Side-chain replacements in a minibinder against a Vibrio PD-(D/E)XK endonuclease-like protein

The surface covered by the binder combined a patch of aromatic and aliphatic side chains, largely on helices, with acidic residues on a neighbouring strand and along the patch's edge. It belonged to a PD-(D/E)XK endonuclease-like domain-containing protein from Vibrio, and the sequence used may represent one domain of that protein.

Target sequence: MRTATKTYPFSASQFVTWGTHRSISQRIKGIIEHHAHHIAVSRYQLQSVPQPQNVYSWLNNENMPSVVRLATLAKSEENIAFLFRDLNLYGRIDQMYQYDGTFFLVDTKSHASPTFSDQLQLSFYSFILSRLGYRMAPAAFVRSCCGNQVHYEEVDIIPHDAMSEIIGEVE

Starting sequence of the 67-residue minibinder: MSESEKEFEEFLDNFPLSRRVRIFGRYVFSKGFKRKKKNLRRFLDFLKELGEVEVSEGSYEFLERIA

Backbone model:
Amino acid sequence: MRTATKTYPFSASQFVTWGTHRSISQRIKGIIEHHAHHIAVSRYQLQSVPQPQNVYSWLNNENMPSVVRLATLAKSEENIAFLFRDLNLYGRIDQMYQYDGTFFLVDTKSHASPTFSDQLQLSFYSFILSRLGYRMAPAAFVRSCCGNQVHYEEVDIIPHDAMSEIIGEVE
Amino acid sequence: MSESEKEFEEFLDNFPLSRRVRIFGRYVFSKGFKRKKKNLRRFLDFLKELGEVEVSEGSYEFLERIA
Repeated sequence: MRTATKTYPFSASQFVTWGTHRSISQRIKGIIEHHAHHIAVSRYQLQSVPQPQNVYSWLNNENMPSVVRLATLAKSEENIAFLFRDLNLYGRIDQMYQYDGTFFLVDTKSHASPTFSDQLQLSFYSFILSRLGYRMAPAAFVRSCCGNQVHYEEVDIIPHDAMSEIIGEVE
Repeated sequence: MSESEKEFEEFLDNFPLSRRVRIFGRYVFSKGFKRKKKNLRRFLDFLKELGEVEVSEGSYEFLERIA
């Protein structure tokens, strides 16, 4: 048992990266894709700026699901953190949208389809955000940038009580 | 425990899984997921990537049957 007065940082990548390896070039490519998308959504989906009705016309190649197109962008490329027991849980989310009072995440990846590690990462973010007071949807999206097209695929979020139990096993 | 849950636990017993990985498997198999089959396939791919286990086509076929 760790001492009661000390807290430990615990990142989203620490939670999900055991058993998963990415090359340096794949990591750099992912950063470029995230930055480009962040600029696009920030320019035309900022929550504090009125959005033109046709803002998504320049994103036609995006294949954005209707629930994402109709949602309000709440956060983009923002750091989140929550102290859970002695762990300072933290990470940086790609985008968080709000639709009908419920928040959901969109995460950009360079691989063709969602992996379990993607699901773990999104579940970790959702857990932090739920503890911060957001009403989180039971699903999120992986935005896959593989080849010439962008594909969104929905992934289920591990229930927050299960996440609490899993994170509680960290030593 | 349902018959499917018992079969899944017996499936996991065929691998030398760490405690954390077994906990993940249980929650992925839980009734709370609307895409249980797809989640189980992602979990099995994850086990394969860990390198701790040999994952056969029979393992994928088994999960498809019990999902």

All structures and binding effects described here were computed, not measured. Each step altered the best design so far, called the template.

At the start, the binder's second helix lay against target residues including Trp18, Phe116 and Ile166. The following loop reached the target's acidic strand at Glu154 and Asp156, and the third helix met target Phe116, Gln119 and Glu153.

The first step changed arginine 20 to methionine in the binder's second helix, where the arginine had rested against target Trp18. In the computational screen, this replacement was predicted to leave binding about the same. Methionine lay against target Phe15 and Ile166 instead, while nearby binder residues gained some contacts and lost others. One set of packing interactions had apparently been traded for another of similar value, and the template kept its arginine.

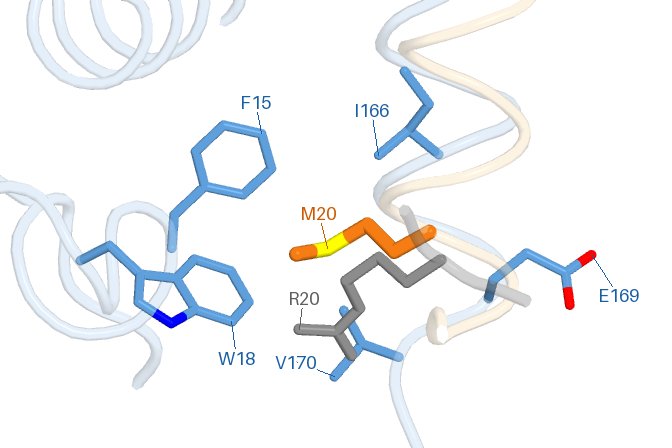
Arginine 20 to methionine, with the old side chain in gray, the new one in orange and target residues, including Phe15, Trp18 and Ile166, in blue. Throughout, dashed lines are the polar contacts of just the one model drawn; the discussion ignores those that don't recur across predictions.

The next replacement, phenylalanine 46 to threonine, involved a third-helix ring that contacted target Phe116. Against the target, it made for a worse predicted binder and was dropped. The variant could not be placed reliably on the target, so its contacts were unknown. A small polar side chain would probably cover Phe116 less well than an aromatic ring.

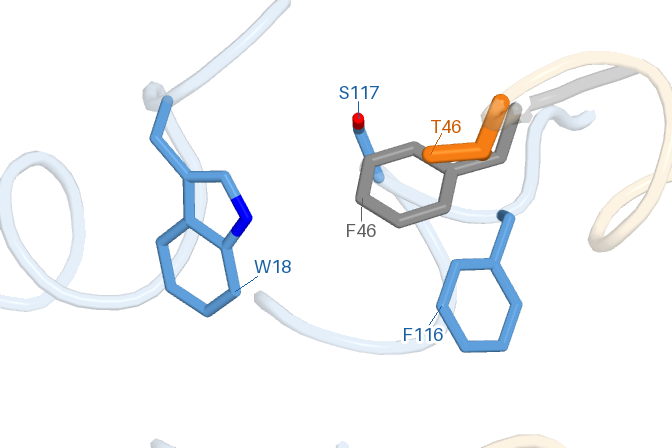
Phenylalanine 46 to threonine, overlaid on the template's pose, with target Trp18, Phe116 and Ser117.

One turn earlier in that helix, arginine 42 was changed to histidine. The arginine had leaned on target Phe116 and formed a salt bridge with target Glu153. The variant was predicted to be less able to bind and was set aside. No dependable model of the complex emerged, but histidine, being shorter and mostly uncharged, seemed unlikely to preserve the salt bridge.

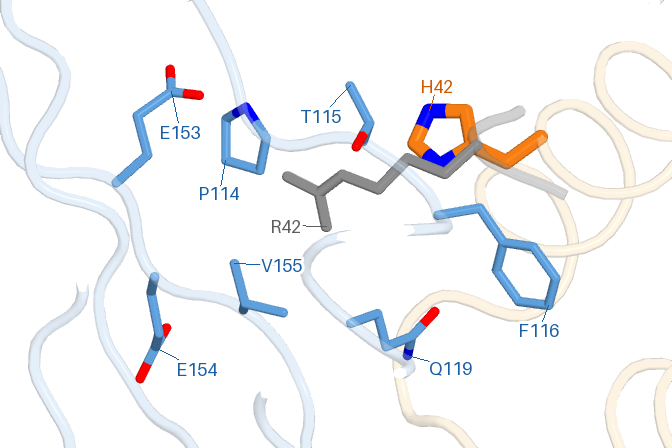
Arginine 42 to histidine, shown with target Pro114, Phe116, Gln119 and Glu153.

The change of phenylalanine 24 to isoleucine concerned a second-helix residue that touched target Phe15, Trp18, Phe116, Leu120 and Ile166. When the binder took on this replacement, the computed result was an improvement in binding. Isoleucine retained the contacts with target Phe116 and Ile166, while binder Phe46 now reached target Leu120 and binder Arg19 packed against target Glu169. The smaller hydrophobic side chain may have let its neighbours settle closer to the surface. This variant became the template.

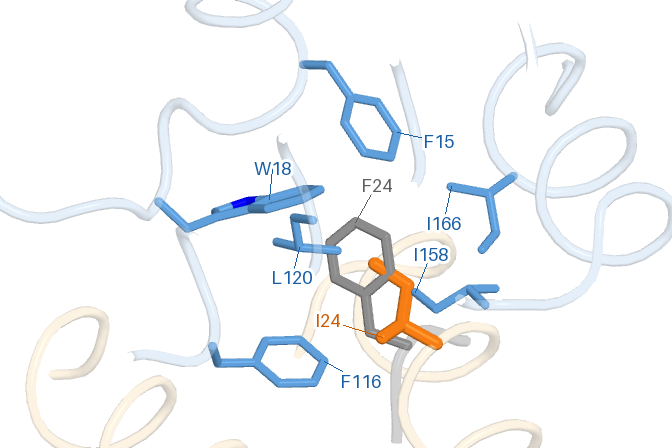
Phenylalanine 24 to isoleucine among target Phe15, Trp18, Phe116, Leu120 and Ile166.

The following step converted leucine 50 to proline in the third helix, where the leucine met target Trp18. Carrying proline, the binder was expected to attach far less firmly, and leucine was retained. The bound arrangement was uncertain. Proline lacks the backbone amide hydrogen used in helical hydrogen bonds, so it may have distorted the helix in addition to removing leucine's packing.

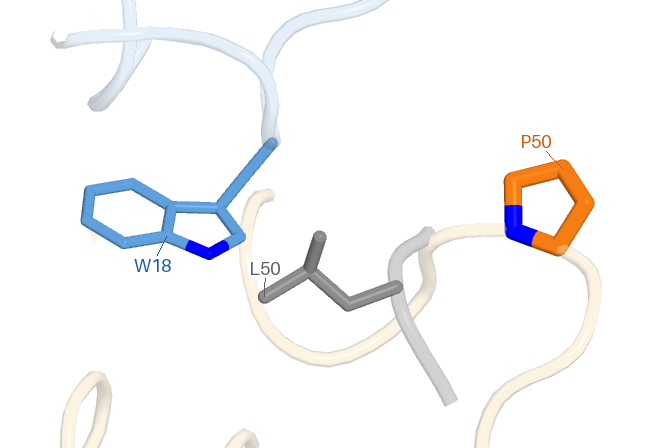
Leucine 50 to proline, superimposed on the template's pose beside target Trp18.

In the fourth helix, serine 59, which had no persistent contact with the target, was changed to phenylalanine. The model expected binding to fall, and the template stood. The variant had no reliable placement, and the contacts did not explain the loss.

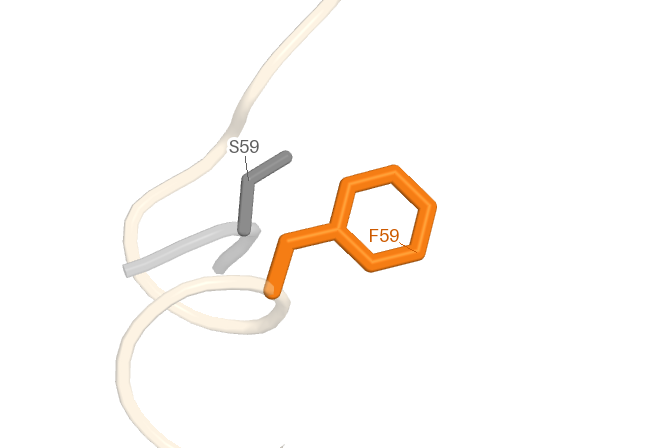
Serine 59 to phenylalanine, with no target residue near enough to draw.

Valine 28 to isoleucine and arginine 35 to lysine were then tried together. The valine, in the second helix, touched target Phe116. The arginine, in the loop, lay against target Glu154 and Asp156, formed salt bridges with both and made a backbone hydrogen bond to Asp156. In the screen, the pair was predicted to weaken binding greatly and was discarded, with no trustworthy complex to inspect. Lysine keeps the charge but lacks arginine's broad guanidinium group, and isoleucine might have crowded Phe116, but neither effect was isolated.

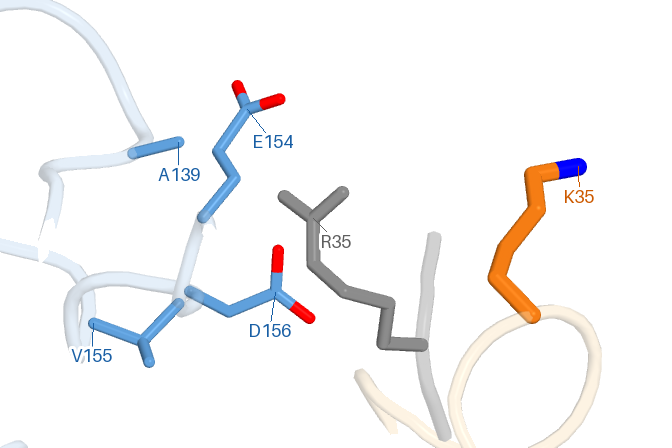
Arginine 35 to lysine, overlaid on the template's pose, with target Ala139, Glu154, Val155 and Asp156.

Another second-helix replacement, valine 21 to leucine, altered a side chain adjoining target Trp18. It made for an essentially unchanged binder in the prediction and was not carried forward. Leucine held no consistent target contact, suggesting that the valine's contact with Trp18 had contributed little.

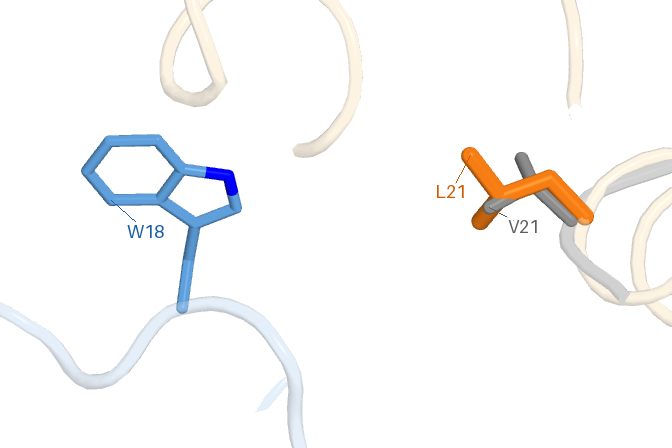
Valine 21 to leucine next to target Trp18.

In the binder's loop, phenylalanine 33 was changed to proline. Its ring had covered target Asp156 and Pro159. The model judged this variant less able to bind, so phenylalanine stayed. Although the new contacts could not be established, proline may have both removed the ring's packing and constrained the loop that presented binder Arg35.

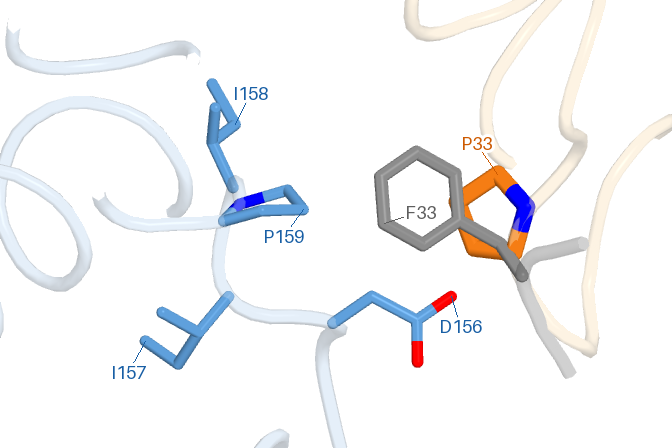
Phenylalanine 33 to proline alongside target Asp156, Ile157, Ile158 and Pro159.

The next step took arginine 42 to glutamate. In this template, the arginine packed against target Pro114 and Phe116, hydrogen-bonded to the Pro114 backbone and paired with target Glu153. Were the binder to take on glutamate, the predicted result would be a large loss of binding. The variant yielded no credible pose and was rejected. Glutamate would bring a negative charge toward Glu153, and together with the milder loss for histidine, this suggested a need for a long, positive side chain here.

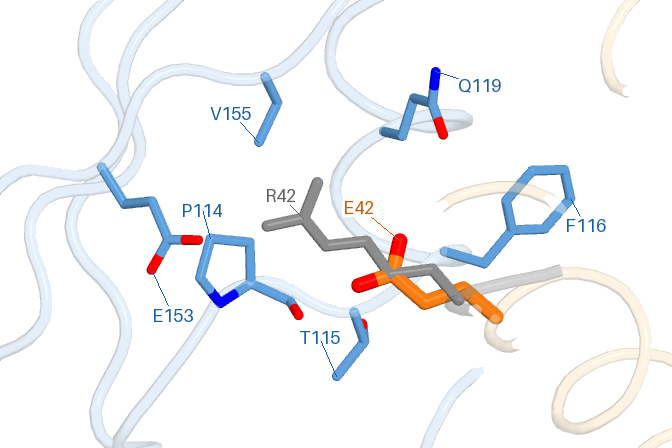
Arginine 42 to glutamate, shown with target Pro114, Phe116 and Glu153.

Tyrosine 27 to histidine was combined with leucine 63 to valine. The tyrosine, in the second helix, touched target Ala162 and hydrogen-bonded to target Glu165, whereas the fourth-helix leucine had no stable target contact. Carrying both replacements, the binder was expected to attach far more firmly, and both entered the template. Histidine made the same contacts as tyrosine, and valine, like leucine, had no lasting hold on the target. The contacts therefore left the gain unexplained, and it could not be assigned to either replacement alone.

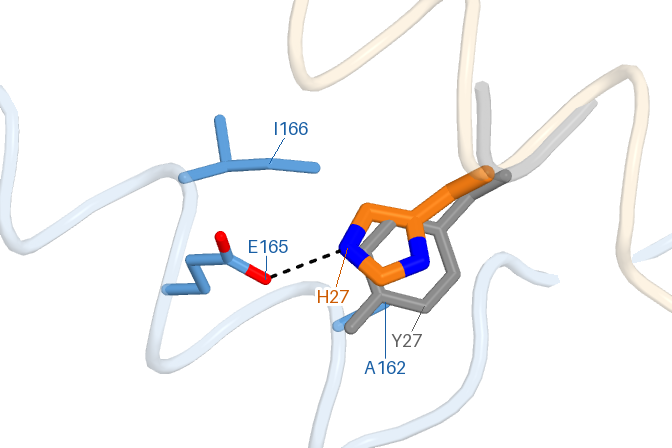
Tyrosine 27 to histidine facing target Ala162, Glu165 and Ile166.

Arginine 20 was then changed to phenylalanine. By this stage the arginine hydrogen-bonded to the backbone of target Phe15 and lay against target Trp18, Ile166 and Glu169. For this replacement, the model expected binding to fall sharply, and it was not adopted. Phenylalanine touched Phe15 and Ile166 without the hydrogen bond, and binder Asn39 lost its packing against target Asp156. Methionine had made the same contacts at no evident cost in an earlier template, so either the rigid ring fitted poorly or the arginine had since become more important.

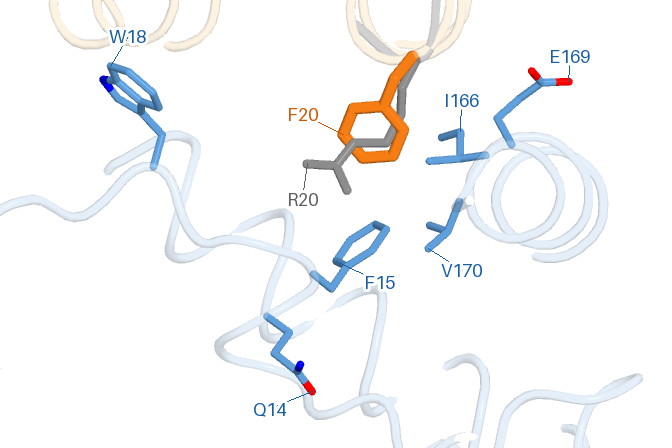
Arginine 20 to phenylalanine amid target Phe15, Trp18, Ile166 and Glu169.

Changing phenylalanine 43 to histidine affected another third-helix ring in contact with target Phe116. The screen predicted much weaker binding, and the template was left as it was. The variant's position on the target was unresolved. Histidine is also aromatic, but was probably too polar for the hydrophobic cluster around Phe116.

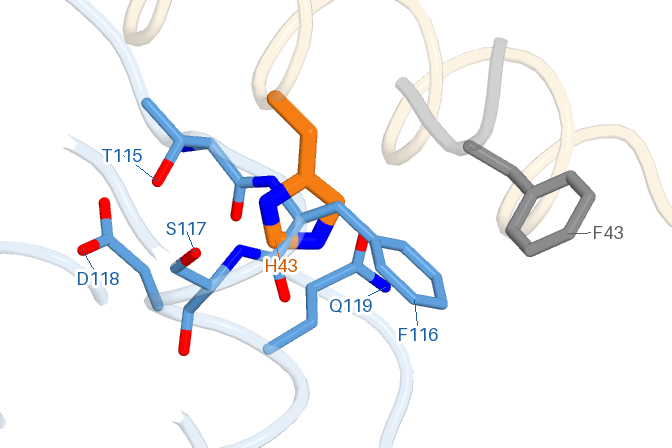
Phenylalanine 43 to histidine, placed on the template's pose, with target Phe116, Ser117 and Gln119.

Leucine 50, now only grazing target Trp18, was next changed to glutamate. This made for a far worse binder in the model and was dropped. Glutamate only brushed target His21 and Arg22. Binder Arg19 lost its packing against target Glu169, and binder Arg20 lost both its hydrogen bond to target Phe15 and its contact with target Ile166. Since proline had also fared badly, the leucine may have helped to hold the binder's helices in position through hydrophobic packing.

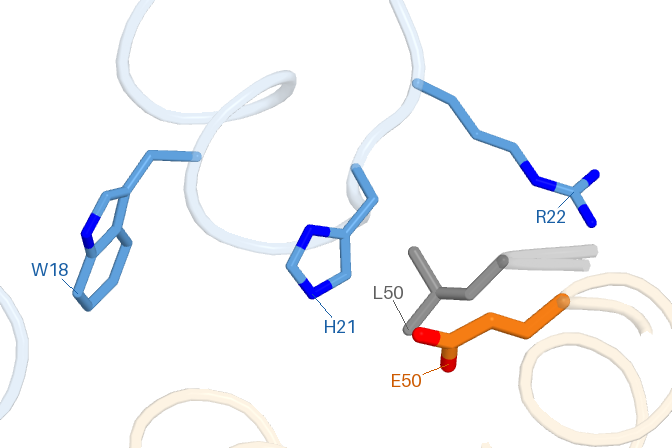
Leucine 50 to glutamate near target Trp18, His21 and Arg22.

In the second helix, isoleucine 23, which rested on target Glu165 and Glu169, was changed to leucine. The variant was predicted to be better able to bind and became the template. Leucine contacted target Glu165 and Ile166. Binder Arg20 exchanged its hydrogen bond to the target's Phe15 backbone for bonds to the backbone of Ile166 and Glu169, and also reached target Glu171, while binder Asn39 ceased to pack against target Asp156. Leucine's different branching may have suited Ile166 and allowed the arginine to reposition.

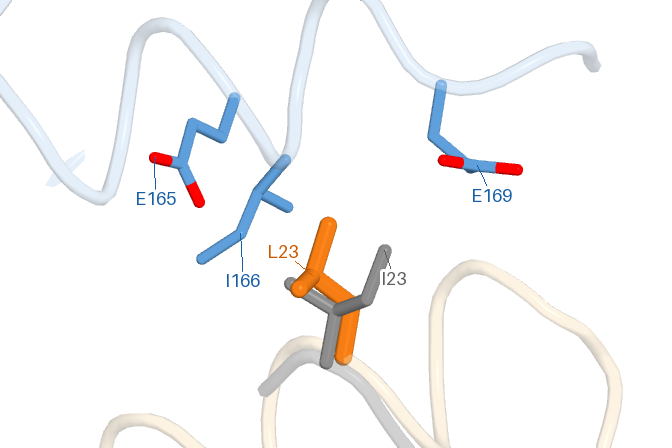
Isoleucine 23 to leucine beside target Glu165, Ile166 and Glu169.

The replacement of glutamate 52 with tyrosine fell in a binder loop, at a position without sustained target contact. With this replacement, the computed result was a large loss of binding, and glutamate was kept. Tyrosine did not engage the target either. Binder Arg20 gave up its interactions with target Ile166 and Glu171 and met target Trp18, while binder Lys34 gained a backbone hydrogen bond to target Asp156. The arginine's shift may have contributed, but the contacts did not show how position 52 caused it.

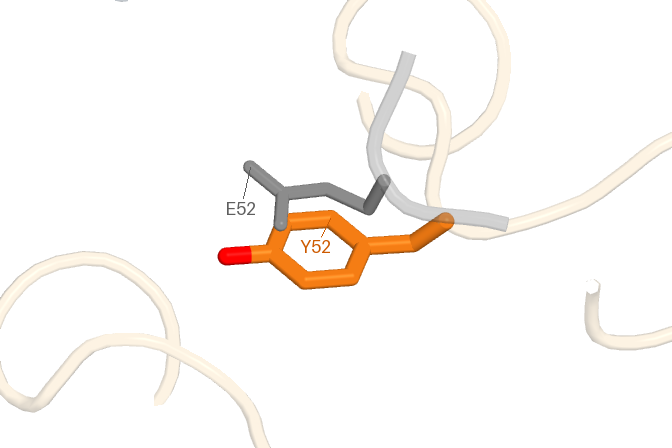
Glutamate 52 to tyrosine, with no target residue within drawing distance.

Serine 4 to lysine was paired with lysine 31 to methionine. The serine, in the first helix, had no regular target contact, and the loop lysine lay against target Pro159. Carrying the pair, the binder was expected to attach with about equal firmness, and neither replacement was retained. The new Lys4 found no steady partner on the target, and Met31 preserved the Pro159 contact, which probably depended more on an aliphatic chain than on charge.

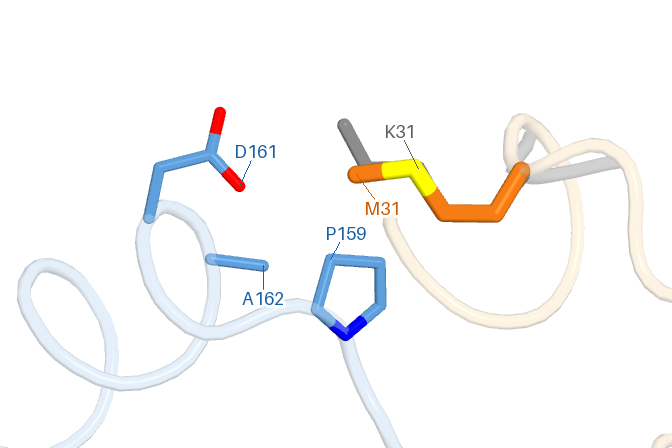
Lysine 31 to methionine with target Pro159, Asp161 and Ala162.

The best design overall carried isoleucine 23 to leucine, phenylalanine 24 to isoleucine, tyrosine 27 to histidine and leucine 63 to valine. It was predicted to bind far better than the starting design, and its interface was modelled with confidence.

Final sequence: MSESEKEFEEFLDNFPLSRRVRLIGRHVFSKGFKRKKKNLRRFLDFLKELGEVEVSEGSYEFVERIA

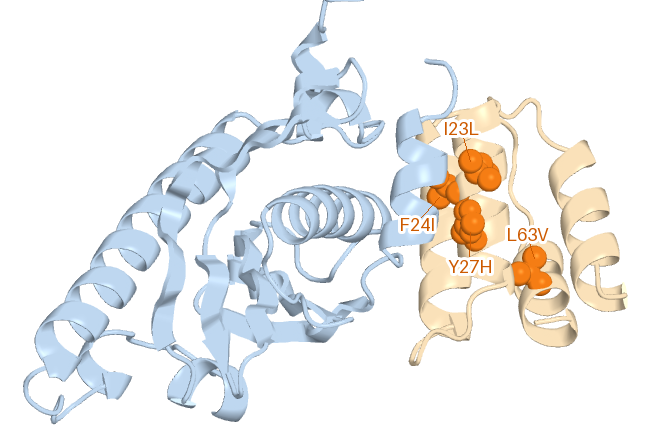
The whole final complex, with the target in pale blue, the binder in pale orange and the side chains that differ from the start as orange spheres.

Taken together, the predictions favoured a binder that covered target Phe116, Leu120 and Ile166 with hydrophobic side chains: aliphatic Leu23, Ile24 and Val28 from the second helix, and aromatic Phe43 and Phe46 from the third. At the edges, binder Phe33 covered target Ile158 and Pro159, and binder His27 hydrogen-bonded to target Glu165, although its benefit was seen only together with Val63. The target's acidic strand was matched by positive binder residues, with Arg35 meeting Glu154 and Asp156, and Lys38 and Arg42 meeting Glu153. Binder Arg20 and Asn39 added hydrogen bonds.

The predictions argued against polar replacements at binder positions 43 and 46, loss or reversal of charge at 42, phenylalanine at 20, proline at 33, and the combination of Ile28 with Lys35. They also favoured keeping binder Leu50, Glu52 and Ser59, where every replacement tried lowered predicted binding even though these residues had little or no contact with the target in the final design.